Interviewer: Our nanobody covers a helix and a neighbouring strand of a bacterial DUF4440 domain-containing protein. Both chains are numbered sequentially.

Target: MDVALARALERVADGLAAMAVGNPGPYAACWADSADVTLFGAWGPIEKGHHAVTRTFEWVGSRFSDGELVPRYEVVDVSGDLAYTVGLEQGTVRTDDGEARPMTIRVTHVYRRIEDDWWLVHRHADFPPADQRRG

Starting binder: QVQLVESGGGLVQAGGTLKLSCAASGSISNIILEAWYRQAPGKQRELVASITAGGSAEYADSVKGRFTISKDNAENTLYLRMNSLKPEDTAVYYCKAFIESNGQLDFYWGQGTQVTVSS

Computed backbone of the complex, before any changes:
């Protein structure tokens, strides 16, 4: 695995851990400062551009008061200056001053290499439905 | 299942030296990145040092020049040599690793080892 990408994935994992306790800053800092970044979040509207995306992370962070959220990757793939990850974010979280409960988010992240560092440019995430059986 | 176990913590006087170890065990296909983190009372966990599979190391500014991260790939063991220790280095130290196991890539944490630096 590319060294710079491995370090970017570490920063994203640390950012998600901070988000889970109500601190969106470290995760937002992983995103490219570009008008072309996009977010299809599990919560909130579709967002385009760094400003809109980071404002949504401020809102998401405000919902978390305590918890843990850890990424797990099924795929980490690189092609030139583009990389993507496919996996889950899982943990036990407390939202909106409620009870702690398990949370699983299905996540695709897309990264672009800019000046030898890797930056998030897209997130697509959703909550899996309760029934996951196939037939 | 992958497990990380730290050892080597303890009480030391300011200016002293400690060497921490972190042994990795279980179903390990590949170790991508390894790191030491620390958490002082009432503070967030912070990165101290990290090292890649190829041996490239990075350090927090607060420990640069005093701490050395290293690893033994044959023993799946990560080390942190801490020289010129200060009371501000007092914390629980955790190892963290980004590991491929059974076709998945996950971050794993140890349980932590206490380092206390007295003045």
């Amino acid at each position: 695995m590319d060294v710079a990408l491995a370090r970017a994935l570490e920063r994203v994992a640390d950012g998600l851990a901070a988000m889970a306790v109500g601190n969106p800053g470290p995760y937002a800092a992983c995103w490219a400062d570009s008008a072309d970044v996009t977010l299809f979040g599990a919560w909130g509207p579709i967002e385009k551009g760094h400003h809109a995306v980071t404002r949504t992370f401020e809102w998401v962070g405000s919902r978390f008061s305590d918890g843990e959220l850890v990424p797990r990757y099924e795929v980490v793939d690189v092609s030139g200056d583009l990389a993507y990850t496919v996996g889950l974010e899982q943990g036990t979280v407390r939202t909106d001053d409620g009870e702690a409960r398990p949370m699983t988010i299905r996540v695709t992240h897309v990264y672009r290499r800019i000046e030898d560092d890797w930056w998030l440019v897209h997130r697509h995430a959703d909550f899996p439905p309760a029934d996951q059986r196939r037939g | 299942q992958v497990q990380l176990v730290e050892s080597g913590g303890g009480l030391v006087q300011a200016g002293g030296t400690l060497k921490l170890s972190c042994a990795a065990s279980g179903s390990i296909s590949n170790i991508i990145l390894e790191a030491w983190y620390r958490q002082a009372p009432g503070k967030q966990r912070e990165l101290v040092a990290s090292i890649t599979a190829g041996g490239s190391a990075e350090y927090a500014d607060s420990v640069k020049g005093r701490f050395t991260i290293s690893k033994d790939n044959a023993e799946n063991t990560l080390y942190l040599r801490m020289n010129s220790l200060k009371p501000e280095d007092t914390a629980v130290y955790y190892c963290k690793a980004f590991i491929e196991s059974n076709g998945q890539l996950d971050f794993y944490w140890g349980q932590g080892t206490q380092v206390t630096v007295s003045s």

How do they meet?

Designer: CDR1, CDR2 and framework Tyr37 face the helix, while CDR3 spans helix and strand. All structures, and all verdicts on binding, are computed rather than measured. Each step edits the parent, the best design so far.

Interviewer: What comes of editing the binder's Ala35 to Phe, Ala57 to His and Gly103 to Ser?

Designer: The variant ranks far lower. The pose shifts, CDR1's Leu33 slides toward target Val3 and Ala6, and Tyr37 loses its hydrogen bond to target Asp14. Added bulk may displace the helix.

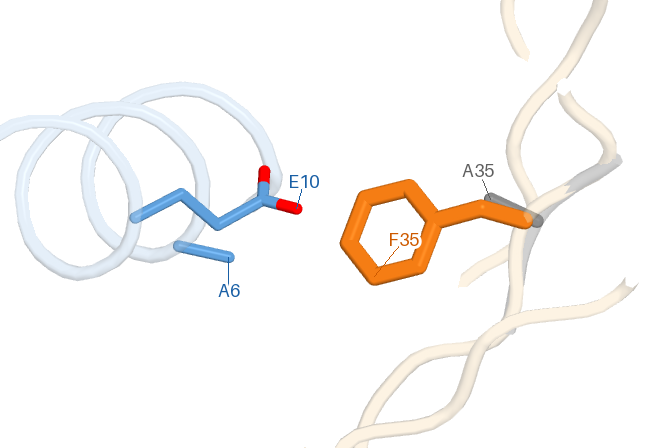
Ala35 to Phe near target Ala6 and Glu10, parent overlaid on the new pose, with the old side chain gray, the new orange and the target blue. The close-ups each come from a single predicted structure, whose polar contacts are dashed; a bond that most other predictions lack is treated as absent in the text.

Interviewer: And Ile32 to Leu, Ser50 to Val and Ala57 to Gln?

Designer: That falls far behind in the prediction, with no reliable placement. CDR2's Ser50 hydrogen-bonds to target Arg7, which valine's side chain cannot do, though any of the edits could contribute.

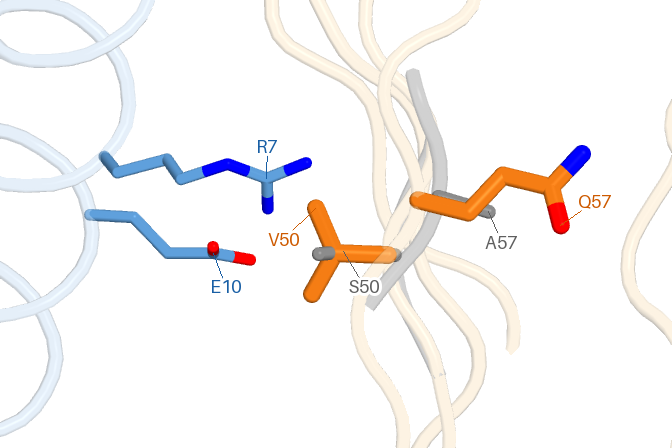
Ser50 to Val and Ala57 to Gln, overlaid on the parent's pose, near target Arg7 and Glu10.

Interviewer: What about Glu58 to Arg, Phe98 to Tyr and Leu105 to Gly?

Designer: Binding is much less likely, by the model, and the pose is uncertain. The edits remove an acid paired with target Arg7 and alter CDR3's hydrophobic cover over target Leu9, Tyr73 and Val76.

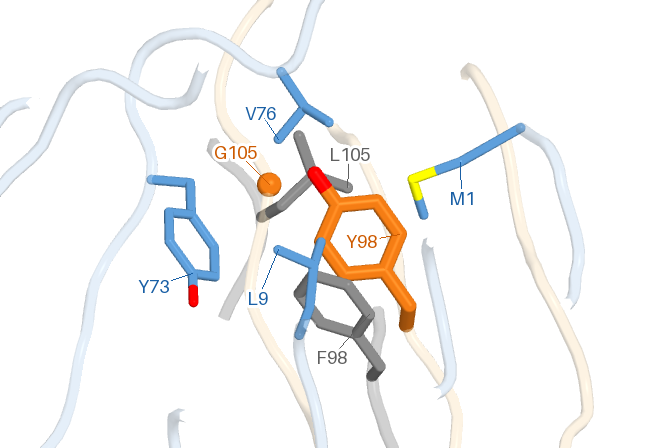
Phe98 to Tyr and Leu105 to Gly, with target Met1, Leu9, Tyr73 and Val76.

Interviewer: Leu33 to Ile with Phe107 to Asn?

Designer: Far inferior by the score, with no dependable pose. CDR3's Phe107 lies against target Glu10, Ala13 and Pro71, a space that small, polar asparagine probably fills poorly.

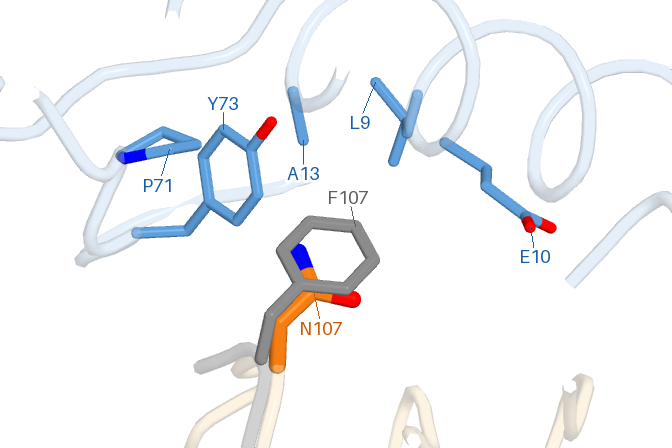
Phe107 to Asn, with target Glu10, Ala13 and Pro71.

Interviewer: Ala57 to Pro and Gln104 to His?

Designer: The modelled interface improves, making this the parent. CDR3's His104 keeps glutamine's hydrogen bond to target Glu74 and adds one to target Arg72. Proline, like alanine, only grazes target Arg7, but may stiffen CDR2.

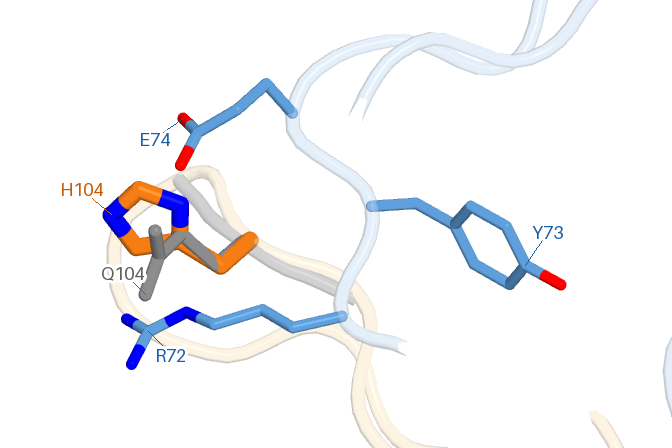
Gln104 to His, with target Arg72, Tyr73 and Glu74.

Interviewer: In CDR2, how about Ala53 to Ser, Gly54 to Asp and Glu58 to Lys?

Designer: This step ranks higher, and all three carry forward. Asp54 gains contact with target Val3, and Thr52 with target Arg7. Lys58 trades a salt bridge to that arginine for like-charge proximity, so the added packing may outweigh an electrostatic cost.

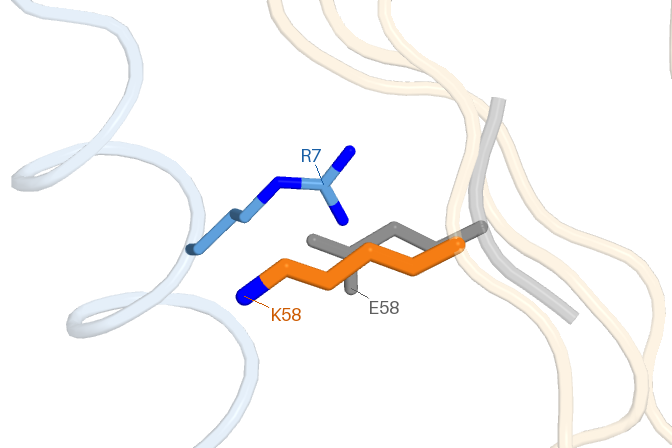
Glu58 to Lys beside target Arg7.

Interviewer: Leu105 to Thr and Phe107 to Tyr?

Designer: The modelled interface deteriorates sharply. Thr105 keeps the backbone hydrogen bond to target Tyr73 but loses leucine's packing there and at target Val76. Tyr107 bonds to target Leu9's backbone, apparently without compensating.

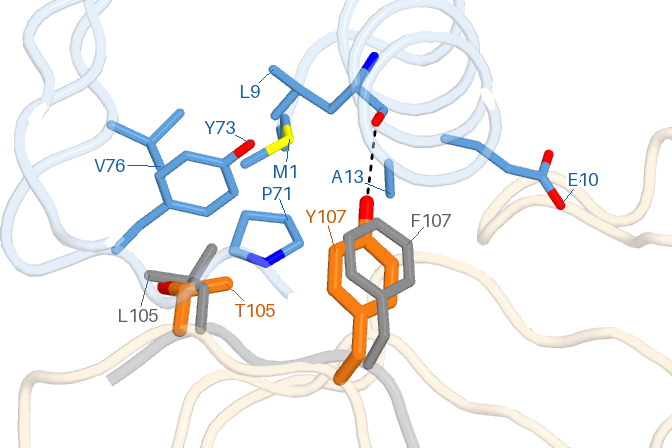
Leu105 to Thr and Phe107 to Tyr, with target Leu9, Tyr73 and Val76.

Interviewer: Pro57 to Thr, Asn102 to Arg and His104 to Arg?

Designer: It comes out behind in the prediction. Arg104 forms a salt bridge with target Glu74 but approaches target Arg72, which may repel it. Binder position 102 still makes no lasting contact.

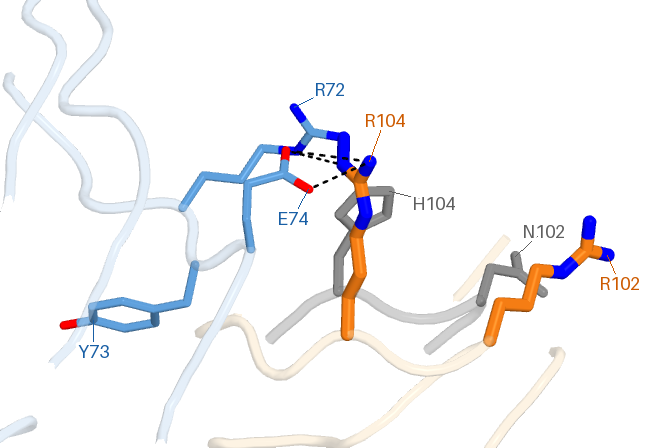
His104 to Arg and Asn102 to Arg, with target Arg72 and Glu74.

Interviewer: What follows from Lys58 to Trp and His104 to Lys?

Designer: A far lower rank. Tryptophan only brushes target Arg7. Lys104 pairs with target Glu74, but neither it nor binder Asp106 now rests against target Arg72.

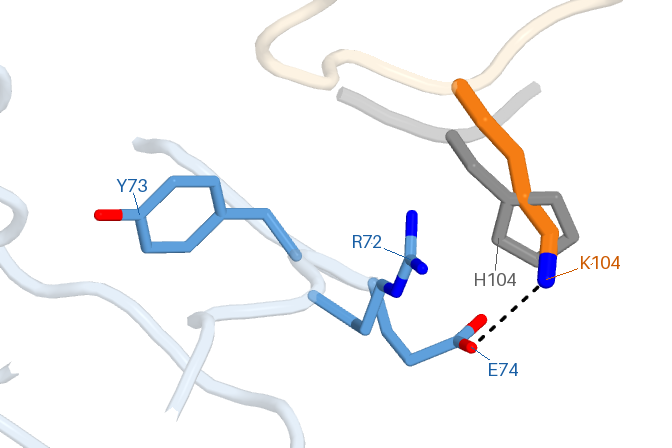
His104 to Lys, with target Arg72 and Glu74.

Interviewer: Ser50 to Lys, Lys58 to Arg and Asp106 to Phe?

Designer: The model finds this much less likely to bind and cannot place it reliably. More positive charge is introduced near target Arg7, and the acid paired with target Arg72 disappears. Both plausibly hurt.

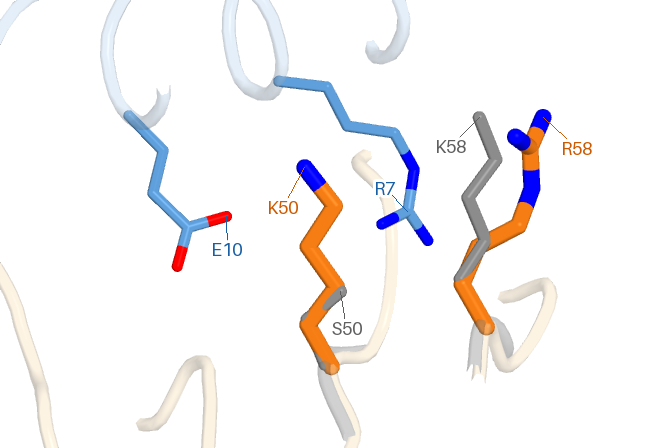
Ser50 to Lys and Lys58 to Arg, overlaid on the parent's pose, near target Arg7 and Glu10.

Interviewer: Ser50 to Ile with Pro57 to Ala?

Designer: It is inferior by the score. Ile50 exchanges serine's hydrogen bond to target Arg7 for contact with target Glu10. Binder Thr52 and Ser56 gain bonds to that arginine, so contacts alone don't explain the drop.

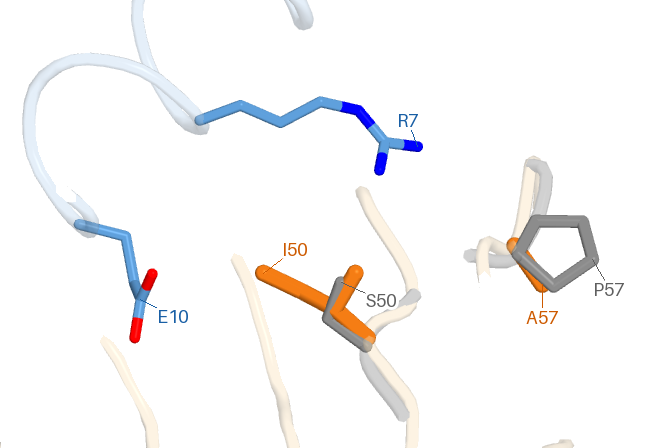
Ser50 to Ile and Pro57 to Ala, with target Arg7 and Glu10.

Interviewer: Ile32 to Thr, Asp54 to Asn and Leu105 to Tyr?

Designer: These trail far behind in the prediction, leaving the pose unresolved. Tyrosine may be too large for leucine's place against target Tyr73 and Val76, but its effect isn't isolated.

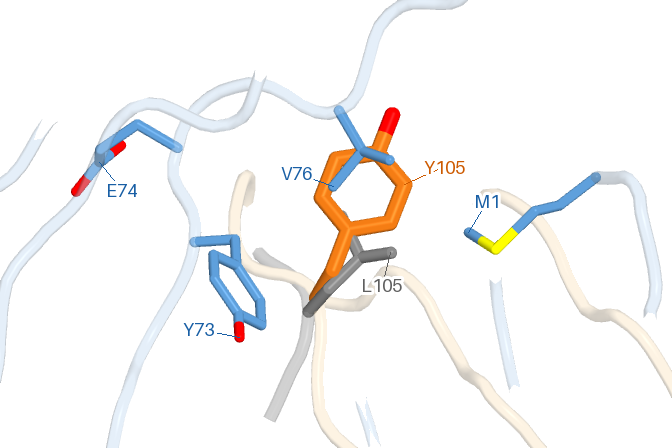
Leu105 to Tyr, with target Tyr73 and Val76.

Interviewer: How do Ala35 to Phe, Ser56 to Arg and Asp106 to Gln fare?

Designer: They rank lower. Phe35 meets target Glu10, but position 56's backbone bond to target Arg7 and the salt bridge to target Arg72 vanish. As in the earlier Phe35 variant, Tyr37 loses its bond to target Asp14.

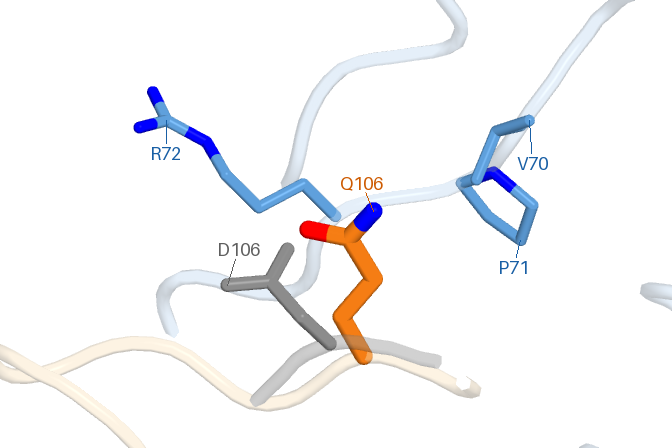
Asp106 to Gln, with target Val70, Pro71 and Arg72.

Interviewer: Thr52 to Asp and Phe107 to Tyr?

Designer: The modelled interface deteriorates greatly, although Asp52 adds a salt bridge to target Arg7 and Tyr107 bonds to the helix backbone. Both Tyr107 variants fall far, suggesting that burying a hydroxyl here costs more than it returns.

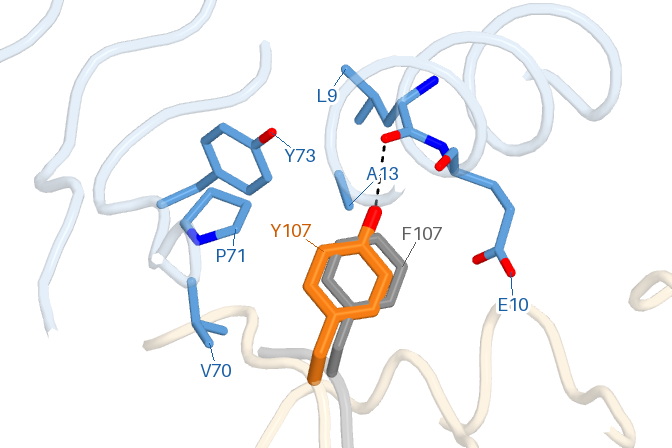
Phe107 to Tyr, with target Leu9, Glu10, Ala13 and Pro71.

Interviewer: Asp54 to Ser, Lys58 to Glu and His104 to Arg?

Designer: By the score, that is far inferior. Glu58 restores the salt bridge to target Arg7, but Thr52 loses its packing there, Ser54 only skims target Val3, and Arg104 pairs with target Glu74 while abandoning target Arg72.

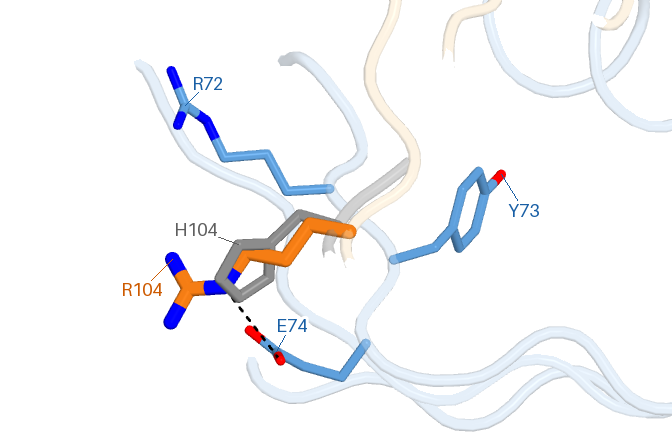
His104 to Arg, with target Arg72 and Glu74.

Interviewer: Ile51 to Val, Asp106 to Asn and Phe107 to Leu?

Designer: The prediction puts it behind the parent. Asn106 still touches target Arg72, without the salt bridge. Leu107 meets target Val70 instead of spanning helix and strand as the ring does.

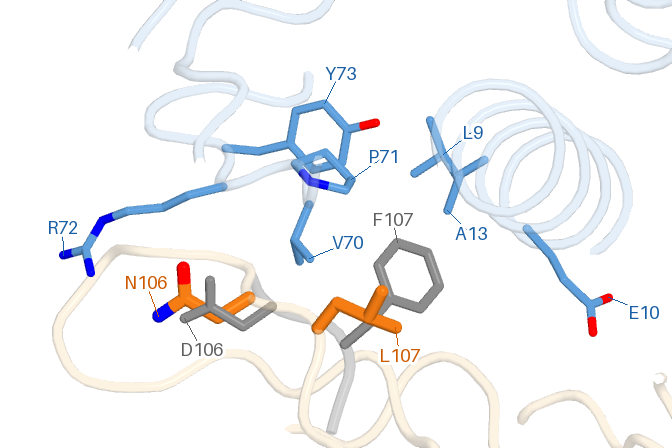
Phe107 to Leu and Asp106 to Asn, with target Ala13, Val70 and Arg72.

Interviewer: Lys96 to Pro and Phe107 to Ile?

Designer: Much less likely to bind, by the model, and no trustworthy pose emerges. Proline cannot keep lysine's salt bridge to target Asp14 and may distort CDR3's base, while the aromatic ring is lost too.

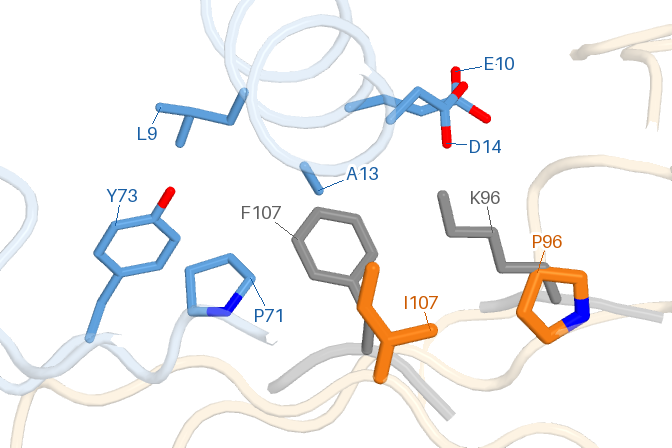
Lys96 to Pro and Phe107 to Ile, overlaid on the parent's pose, near target Ala13, Asp14 and Pro71.

Interviewer: Ile32 to Glu, Phe98 to Leu and Glu100 to Trp?

Designer: This comes out ahead in the prediction, and the edits are kept. Glu32 retains contact with target Met1, while Leu98 keeps target Leu9 but releases Met1 and Tyr73. Trp100, replacing an unengaged glutamate, takes over target Val76 from Leu105. That hydrophobic cover may help, though no edit is isolated.

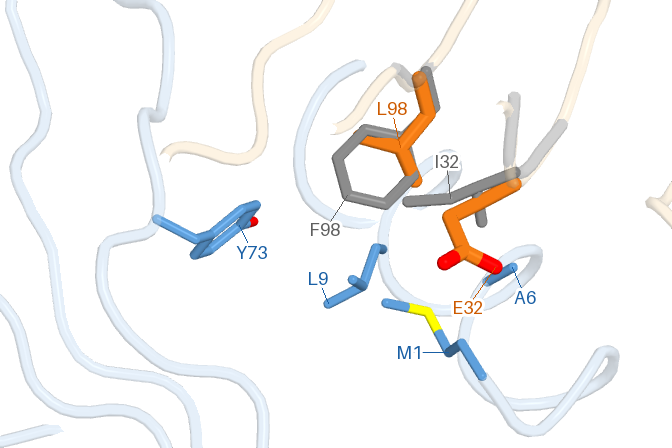
Phe98 to Leu and Ile32 to Glu, with target Met1, Leu9 and Tyr73.

Interviewer: Which design is best overall?

Designer: That one, ranking far higher than the start, with a confidently predicted interface. It carries Glu32, Ser53, Asp54, Pro57, Lys58, Leu98, Trp100 and His104.

Final binder: QVQLVESGGGLVQAGGTLKLSCAASGSISNIELEAWYRQAPGKQRELVASITSDGSPKYADSVKGRFTISKDNAENTLYLRMNSLKPEDTAVYYCKALIWSNGHLDFYWGQGTQVTVSS

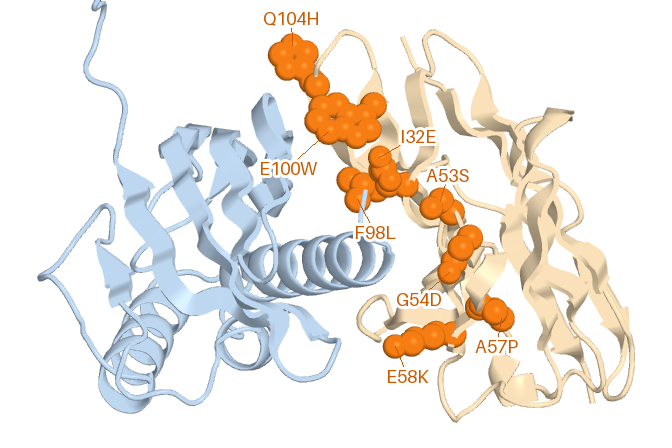
The final complex, target pale blue and binder pale orange, with side chains that differ from the start as orange spheres.

Interviewer: What does this target want from a binder?

Designer: Along the helix, the predictions favor small polar Ser50 and Thr52 around target Arg7, Asp54 against target Val3, Leu33 for packing, and Tyr37 and Lys96 holding target Asp14. Along the strand, they favor His104 between target Arg72 and Glu74, acidic Asp106 beside that arginine, and Leu105 meeting target Tyr73 through both backbone and side chain. Phe107, Leu98 and Trp100 supply hydrophobic cover.

Because edits come in groups, the cautions are inferences. The predictions favor avoiding bulk at binder position 35, arginine or lysine at 104, and replacements for Ser50, Leu105, Asp106 or Phe107. An extra salt bridge does not appear to make up for lost packing.